The target is a bacterial transcriptional regulator of the ArsR family, with this sequence: MIEVLLGSKNAERVLIFLLSREEGYAREIASFYQTDLKSIQMQLDKFEKGGVLVSRLVGKTRPYMFNPRYPFLNELKSLLEKAFSFYPAKEQNELTLNRRRPRSKGKTL

The starting design is a minibinder of 79 residues: DDEDEEQDDGLSDDTVTILAIPLLGTALAEASRLLPGADEGTVMITAIRMAIASSRQRGFYKVARRHRRFLRAFKEELD

In silico complex, binder last:
Amino acid sequence: MIEVLLGSKNAERVLIFLLSREEGYAREIASFYQTDLKSIQMQLDKFEKGGVLVSRLVGKTRPYMFNPRYPFLNELKSLLEKAFSFYPAKEQNELTLNRRRPRSKGKTL
Amino acid sequence: DDEDEEQDDGLSDDTVTILAIPLLGTALAEASRLLPGADEGTVMITAIRMAIASSRQRGFYKVARRHRRFLRAFKEELD
């Protein structure tokens, strides 16, 4: 439903991904959603141009994150959190997967 | 949909998205303050209606249309 407000599904996807994962670059996000890289890059560029996101070149990647100086950041995050709460539990878990979780089960058990 | 292609404000779709976010966010904060005992659905519907009015008052007619489409989608989701 938030995609209606944002004008596209991929606009919602980039913002929800960054809400859940704090940062990400275009190929990472496009691979996660199994969608068009060019479309994801266009949304990231749109939000950076609009002051919502910032990025910097780190080696050969360009991670994006929310602009901490965006004046409406709290309001935007609250809206995104509300929309995220209506996601299926499976998708919520996939987006919030803590990579710091020990992987001992996958190796030893 | 009864939007009837009213006034054109000349805004690109990208600009409409960038403006729609703060107008709704501001309206949501205000609706929450005005309706402290209301359920979340009622607060959101009120906020979207306030964002429509605010957008039209500022001459952002494509932004108002975006918020009207969101209002319809949000109400449909509540059913």

The site is mostly helical and hydrophobic. The target's N-terminal residues Met1, Ile2, Val4 and Leu5 face helix 3 of the binder, while binder helix 1 runs across the target's Leu5, Leu6, Phe47, Gly50, Phe72, Leu76 and Leu79. Target Lys46 and Lys82 add positive charge.

All structures here are predicted, and every judgment of binding is computed from them rather than measured. Each variant is compared with its parent, the best design up to that point, and substitutions always refer to the binder.

## Variant 1: R66V/A73W

R66V/A73W ranks far worse than the starting design. In the parent's helix 3, Arg66 lies against target Leu5 and hydrogen-bonds to its backbone, while Ala73 touches target Val4. A valine side chain cannot make that bond, and tryptophan needs much more room than alanine. Either could matter, but the variant cannot be placed reliably on the target.

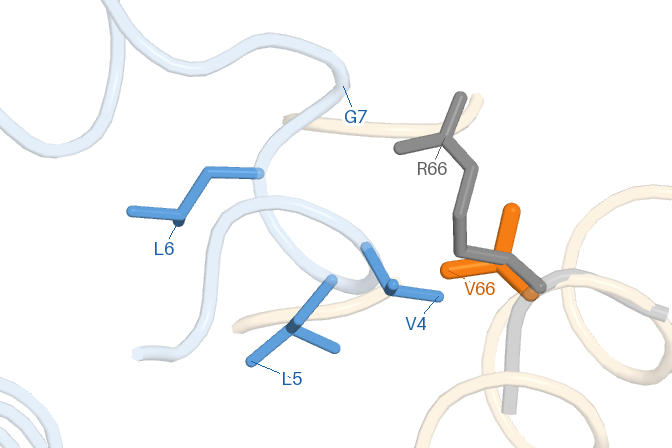
R66V beside target Val4, Leu5, Leu6 and Gly7, with the old side chain in gray, the new one in orange and target residues in blue. The close-ups each come from a single predicted structure, whose polar contacts are dashed; the description keeps to bonds found in a majority of the models.

## Variant 2: I18F/A20K

With I18F/A20K, predicted affinity is much lower. In helix 1 of the parent, Ile18 rests on target Phe47 and Gly50, and Ala20 grazes target Leu5. No dependable binding mode emerges for the variant. The ring may be too bulky, or the lysine may bring charge too near a nonpolar surface.

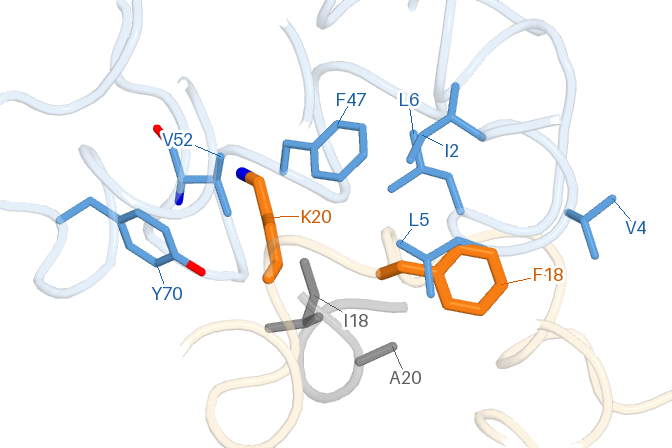
I18F/A20K laid onto the parent's pose, near target residues including Leu5, Leu6, Phe47 and Tyr70.

## Variant 3: R66L/F70I

The helix 3 pair R66L/F70I ranks far worse. The parent's Phe70 covers target Met1, Ile2 and Leu5, close to the backbone bond made by binder Arg66. Both replacements are hydrophobic, yet the modelled complex becomes uncertain, suggesting that nonpolar character alone does not satisfy this patch.

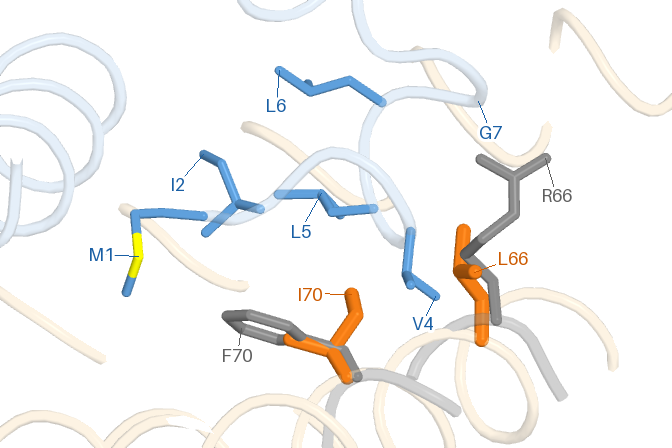
R66L/F70I at the target's N-terminal segment, including Met1, Ile2, Val4 and Leu5.

## Variant 4: A73F

A73F alone lowers predicted affinity. The new ring keeps alanine's contact with target Val4 and also reaches target Met1, but binder Phe70 loses its own contact with that methionine. The larger side chain appears to compete with a neighbour for surface that is already covered.

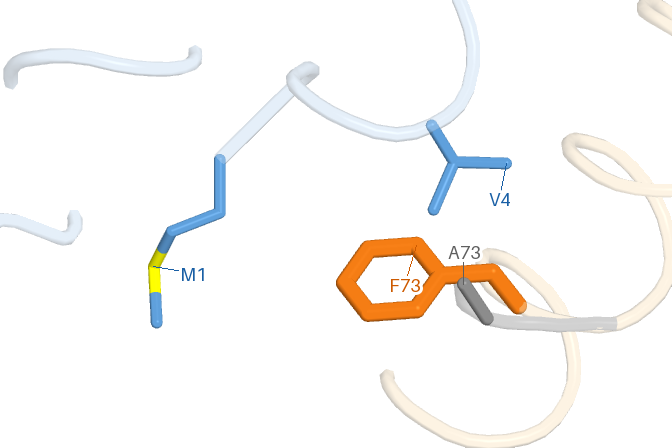
A73F with target Met1 and Val4.

## Variant 5: L24M/F74I

L24M/F74I ranks about level with the parent and is not carried forward. Binder Met24 meets target Leu5 and Leu79 as the leucine does, and binder Ile74 takes over the contact with target Met1. Both positions seem to accept another hydrophobic shape, at least in this combination.

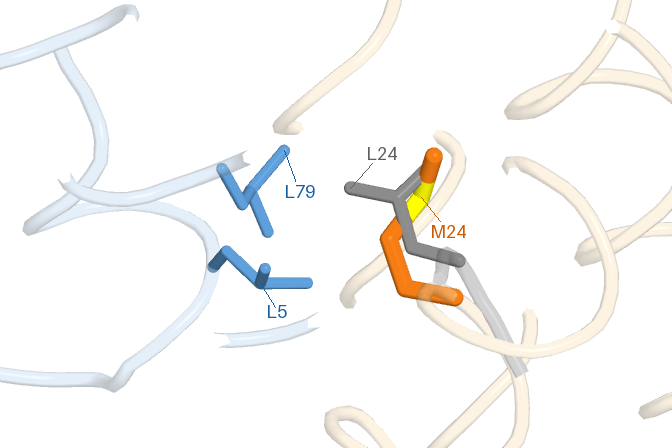
L24M with target Leu5 and Leu79.

## Variant 6: F70W

Predicted affinity is lower for F70W. Tryptophan still lies against target Ile2 and Leu5, but touches Val4 in place of Met1. Since the side chain remains aromatic, the likely cost is a poorer fit of the larger ring among these target residues.

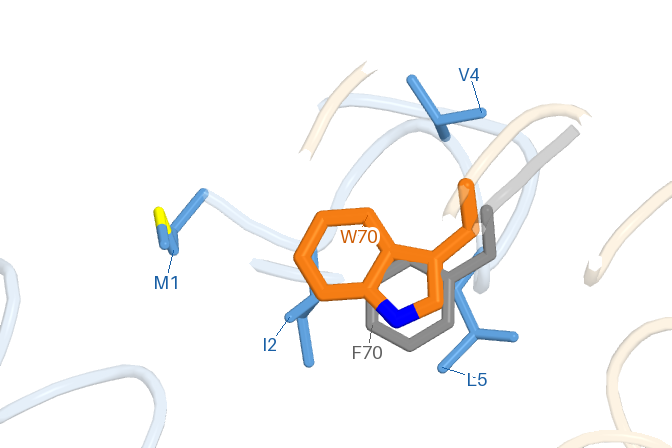
F70W among target Met1, Ile2, Val4 and Leu5.

## Variant 7: T26A/E77A

T26A/E77A ranks better and becomes the parent. In binder helix 1, Ala26 settles against target Phe72, which threonine only brushes. In helix 3, Ala77 gives up most of glutamate's contact with target Met1. Elsewhere, binder Asp14 gains a salt bridge to target Lys46, and binder Ile21 and Leu28 reach target Tyr70 and Glu75, respectively. Smaller side chains may let the helices seat more closely, though neither substitution can be credited alone.

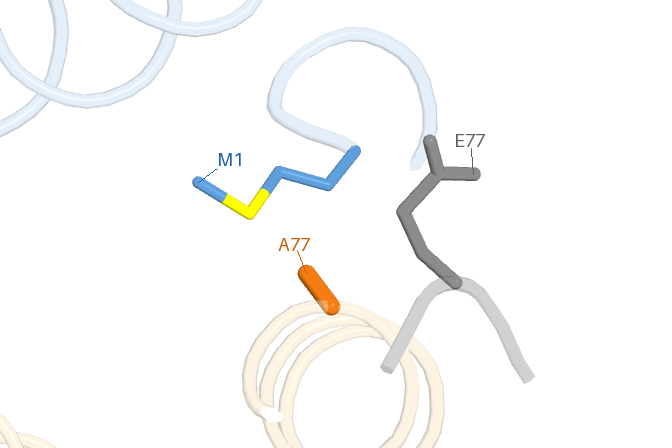
E77A beside target Met1.

## Variant 8: I18Q

I18Q gives a much lower predicted affinity than the new parent. Binder Ile18 sits firmly against target Lys46, Phe47 and Gly50, whereas glutamine only skims these and the target's Val52 and Tyr70. A flexible, polar amide is probably a poor replacement for a branched hydrocarbon on this surface.

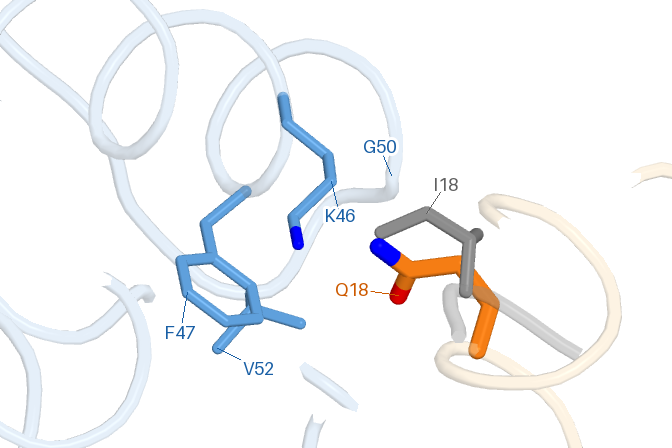
I18Q facing target Lys46, Phe47, Gly50 and Val52.

## Variant 9: R66F

The single substitution R66F ranks far worse. Phenylalanine could in principle lie against target Leu5, but its ring cannot donate arginine's hydrogen bond to the backbone, and no convincing complex is predicted. This isolates binder Arg66 as important, plausibly because that bond helps locate helix 3.

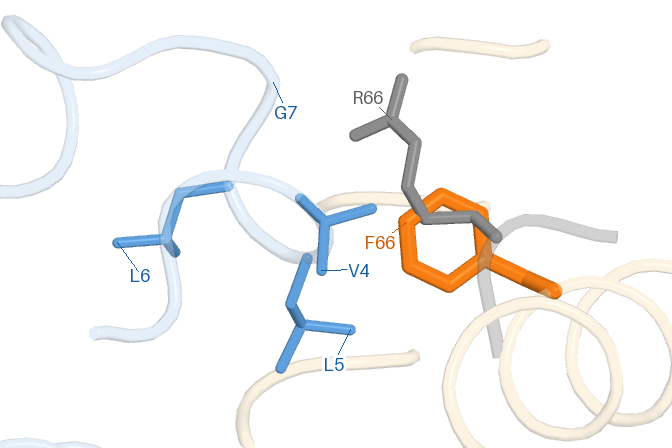
R66F next to target Val4, Leu5, Leu6 and Gly7.

## Variant 10: I18D/L28H

For I18D/L28H, predicted affinity is far lower. The parent's Ile18 covers the patch around target Phe47, and its Leu28 leans on target Glu75. The variant's placement is too uncertain to read contacts from. Burying aspartate's charge would be costly, in keeping with I18Q, but the histidine may also contribute.

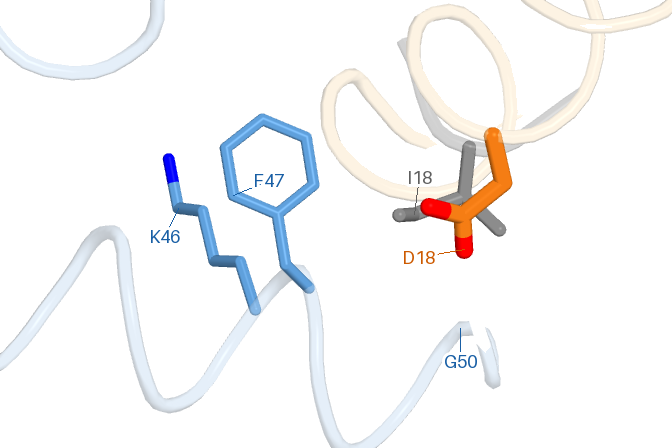
I18D with target Lys46, Phe47 and Gly50.

## Variant 11: F70G

Removing a side chain with F70G makes the design rank far worse. Where the ring covers target Met1, Ile2 and Leu5, glycine makes only glancing contact with Val4 and Leu5. Distant contacts shift too: binder Glu40 gains a hydrogen bond to target Ser85, but binder Asp14 loses its salt bridge and Ala26 leaves target Phe72. Lost packing and a more flexible helix could both be responsible.

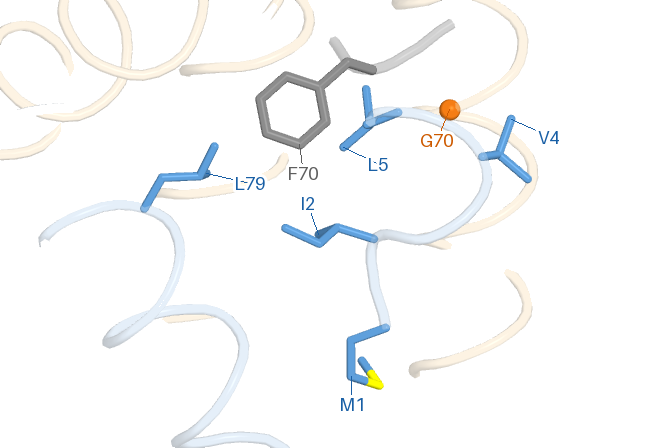
F70G with target Met1, Ile2, Val4, Leu5 and Leu79.

## Variant 12: S32R

Predicted affinity is higher with S32R, which is carried forward. Ser32 in binder helix 1 has no lasting contact with the target, while the longer arginine hydrogen-bonds to target Ser78. Binder Ala29 also comes against target Glu75, and binder Met44 against target Ser78 and Lys82. The substitution seems to extend the interface from a previously unused position.

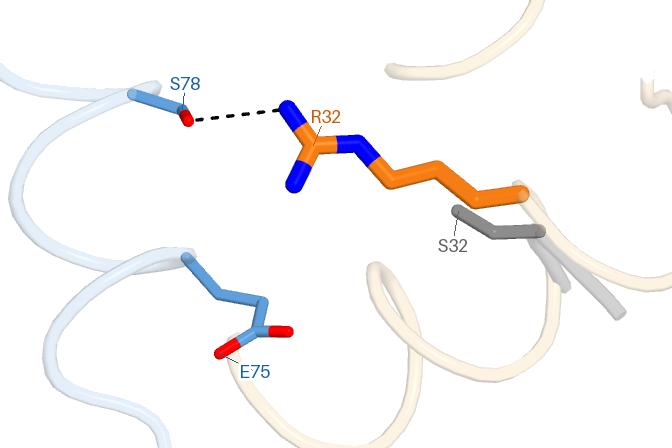
S32R with target Glu75 and Ser78.

## Variant 13: F70R/A77K

F70R/A77K ranks far worse. In this parent, Phe70 covers target Met1, Ile2 and Leu5, and Ala77 touches target Phe86. Both substitutions put a long, positively charged side chain opposite nonpolar residues, which may be why the variant finds no well-defined position on the target.

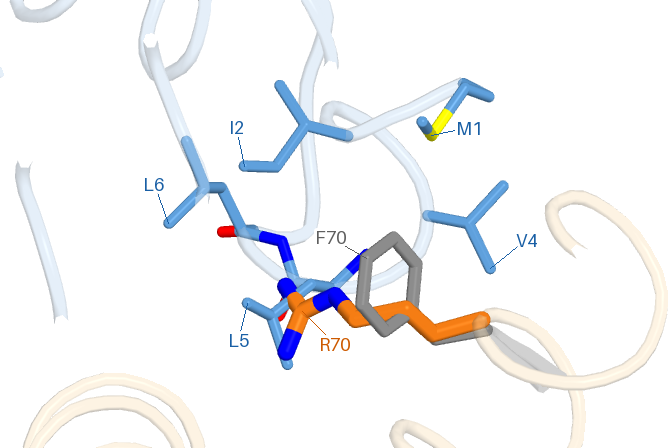
F70R laid onto the parent's pose, with target Met1, Ile2, Val4, Leu5 and Leu6.

## Variant 14: T17V/A26I

T17V/A26I sharply lowers predicted affinity. Binder Val17 still touches target Leu6 but lacks the hydroxyl with which threonine bonds to its backbone. Binder Ile26 stays on target Phe72. Although some contacts appear elsewhere, the salt bridge to target Lys46 disappears, and binder Leu24 and Leu28 both leave target Leu79. The missing hydrogen bond, the added bulk or both may unseat helix 1.

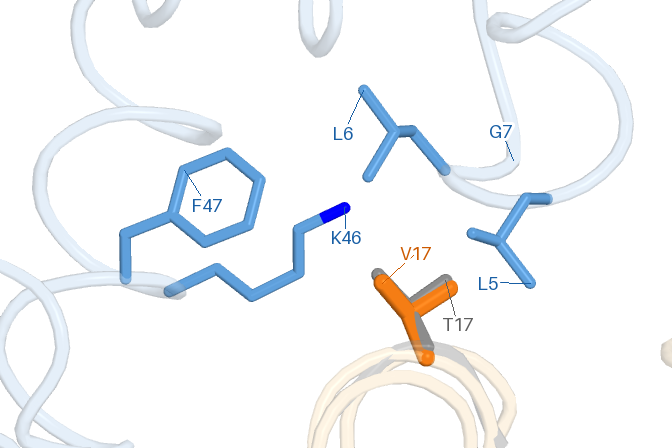
T17V near target Leu5, Leu6, Gly7, Lys46 and Phe47.

## Variant 15: A73L/L78Y

Combining A73L/L78Y produces a design that ranks far worse. Binder Leu73 presses on target Val4, which alanine hardly reaches in this parent, while binder Tyr78 loses leucine's faint contact with target Lys82 and Phe86. Despite gains elsewhere, binder Phe70 parts from target Ile2, and binder Met44 from target Ser78. As with A73F, bulk at position 73 may disturb Phe70, though the tyrosine's share is unknown.

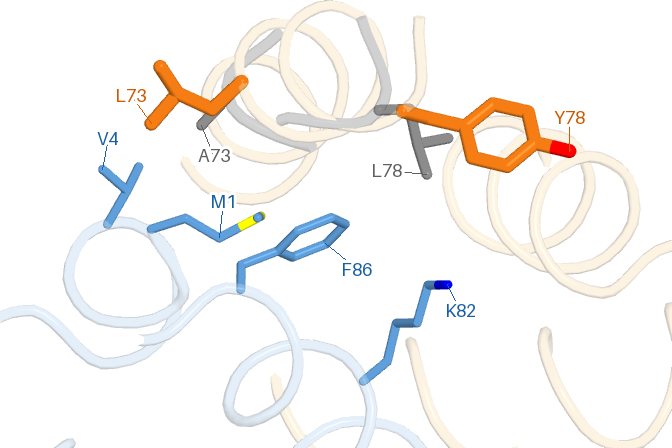
A73L/L78Y with target Met1, Val4, Lys82 and Phe86.

## Variant 16: I21F/F74Y

Predicted affinity is much lower with I21F/F74Y. Binder Phe21 keeps target Leu6 and Leu76 but exchanges Phe47 and Tyr70 for Leu5, Leu15 and Val52. Binder Tyr74 loses target Met1 and scarcely meets target Lys82. Binder Leu28 and Met44 also lose contacts along the target helix bearing Leu79. Accommodating the new ring or hydroxyl may shift the binder away from that helix.

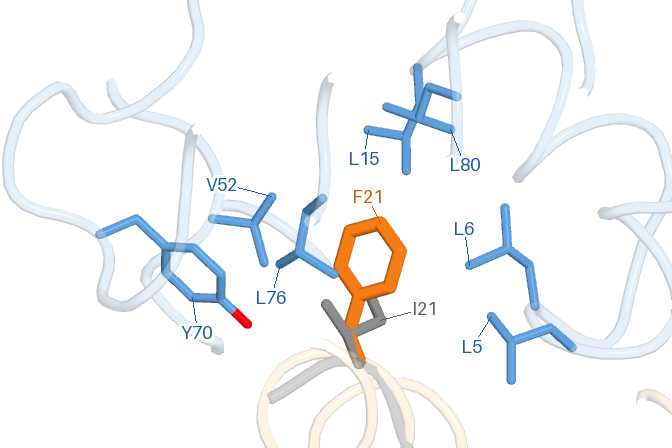
I21F among target residues including Leu5, Leu6, Leu15, Val52 and Leu76.

## Variant 17: I21V/L28S

I21V/L28S, which shortens two helix 1 side chains, ranks far worse. Binder Val21 retains target Tyr70 and Leu76 but no longer reaches Leu6 or Phe47. Binder Ser28 loses leucine's hold on target Glu75 and Leu79, and the contacts of binder Arg32 and Met44 go too. Helix 1 probably needs enough hydrophobic volume to fill this face.

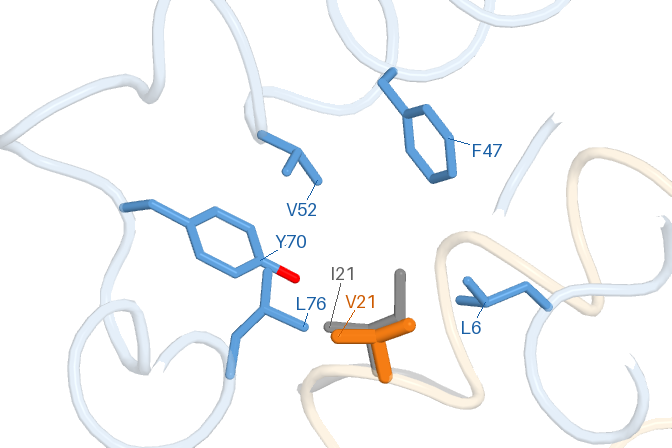
I21V with target Leu6, Phe47, Val52, Tyr70 and Leu76.

## Variant 18: G41D/D79Q

G41D/D79Q has higher predicted affinity, and both substitutions pass into the parent. Gly41 in binder helix 2 has no regular partner on the target, whereas aspartate forms a salt bridge with target Lys82. The binder's terminal residue 79 makes no stable contact before or after. The new charge pair is the likelier explanation, although it is not tested separately.

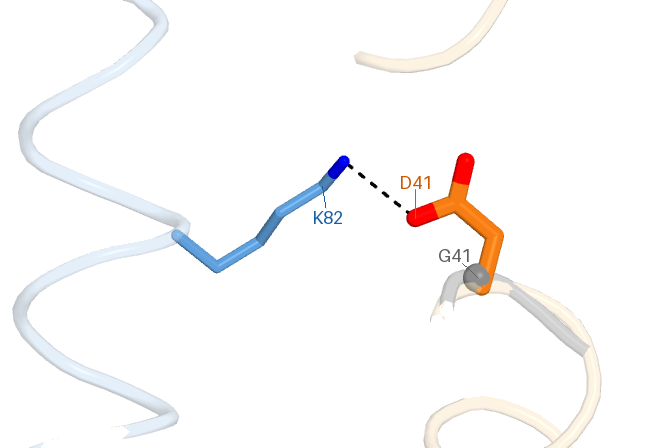
G41D beside target Lys82.

## Variant 19: L28S/L78Y

L28S/L78Y ranks worse. Binder Tyr78 now lies against target Met1, Lys82 and Phe86, where leucine only grazes the latter two. However, binder Ser28 keeps target Glu75 without Leu79, binder Leu24 also leaves that leucine, and binder Arg32 loses its hydrogen bond. Added contact on helix 3 apparently fails to offset looser packing along helix 1.

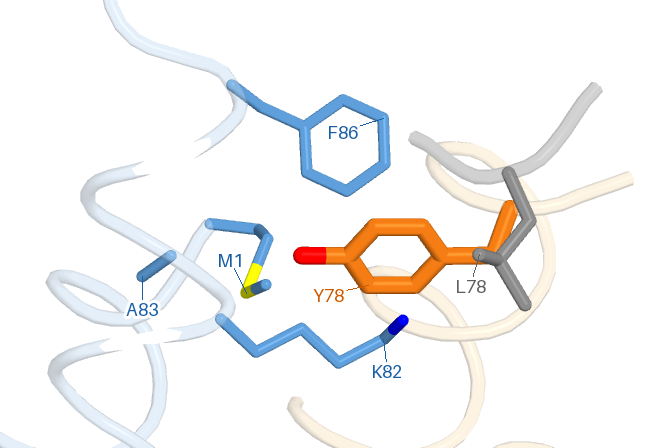
L78Y with target Met1, Lys82, Ala83 and Phe86.

## The resulting design

The best design is variant 18, which carries T26A/S32R/G41D/E77A/D79Q and ranks far better than the start, with a confidently predicted interface.

Its sequence is: DDEDEEQDDGLSDDTVTILAIPLLGAALAEARRLLPGADEDTVMITAIRMAIASSRQRGFYKVARRHRRFLRAFKEALQ

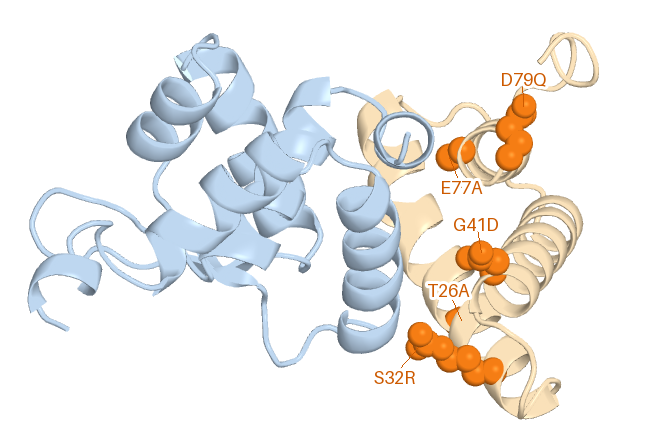
The whole final complex, with the target in pale blue, the binder in pale orange and side chains that differ from the start as orange spheres.

The predictions favor a closely fitted hydrophobic centre supported by hydrogen bonds to the target's backbone. On binder helix 1, Ile18 and Ile21 supply branched nonpolar side chains for the surface around target Leu6, Phe47 and Leu76, while binder Leu24 and Leu28 cover target Leu79. On helix 3, Phe70 suits the target's N-terminus better than either tryptophan or glycine. Binder Thr17 and Arg66 provide the donors for the backbone of target Leu6 and Leu5, respectively.

Around this centre, the favored binder has small residues at 26, 73 and 77, and polar side chains that reach specific partners: Asp14 for target Lys46, Arg32 for target Ser78 and Asp41 for target Lys82. Binder positions 24 and 74 appear to allow some hydrophobic variation.

The predictions disfavor polar residues at binder position 18, hydrophobic replacements for Arg66, changes to the Phe70 ring and bulk at 73. Resizing Ile21, removing the Thr17 hydroxyl and making position 28 polar also look unfavorable, though that evidence comes only from paired substitutions.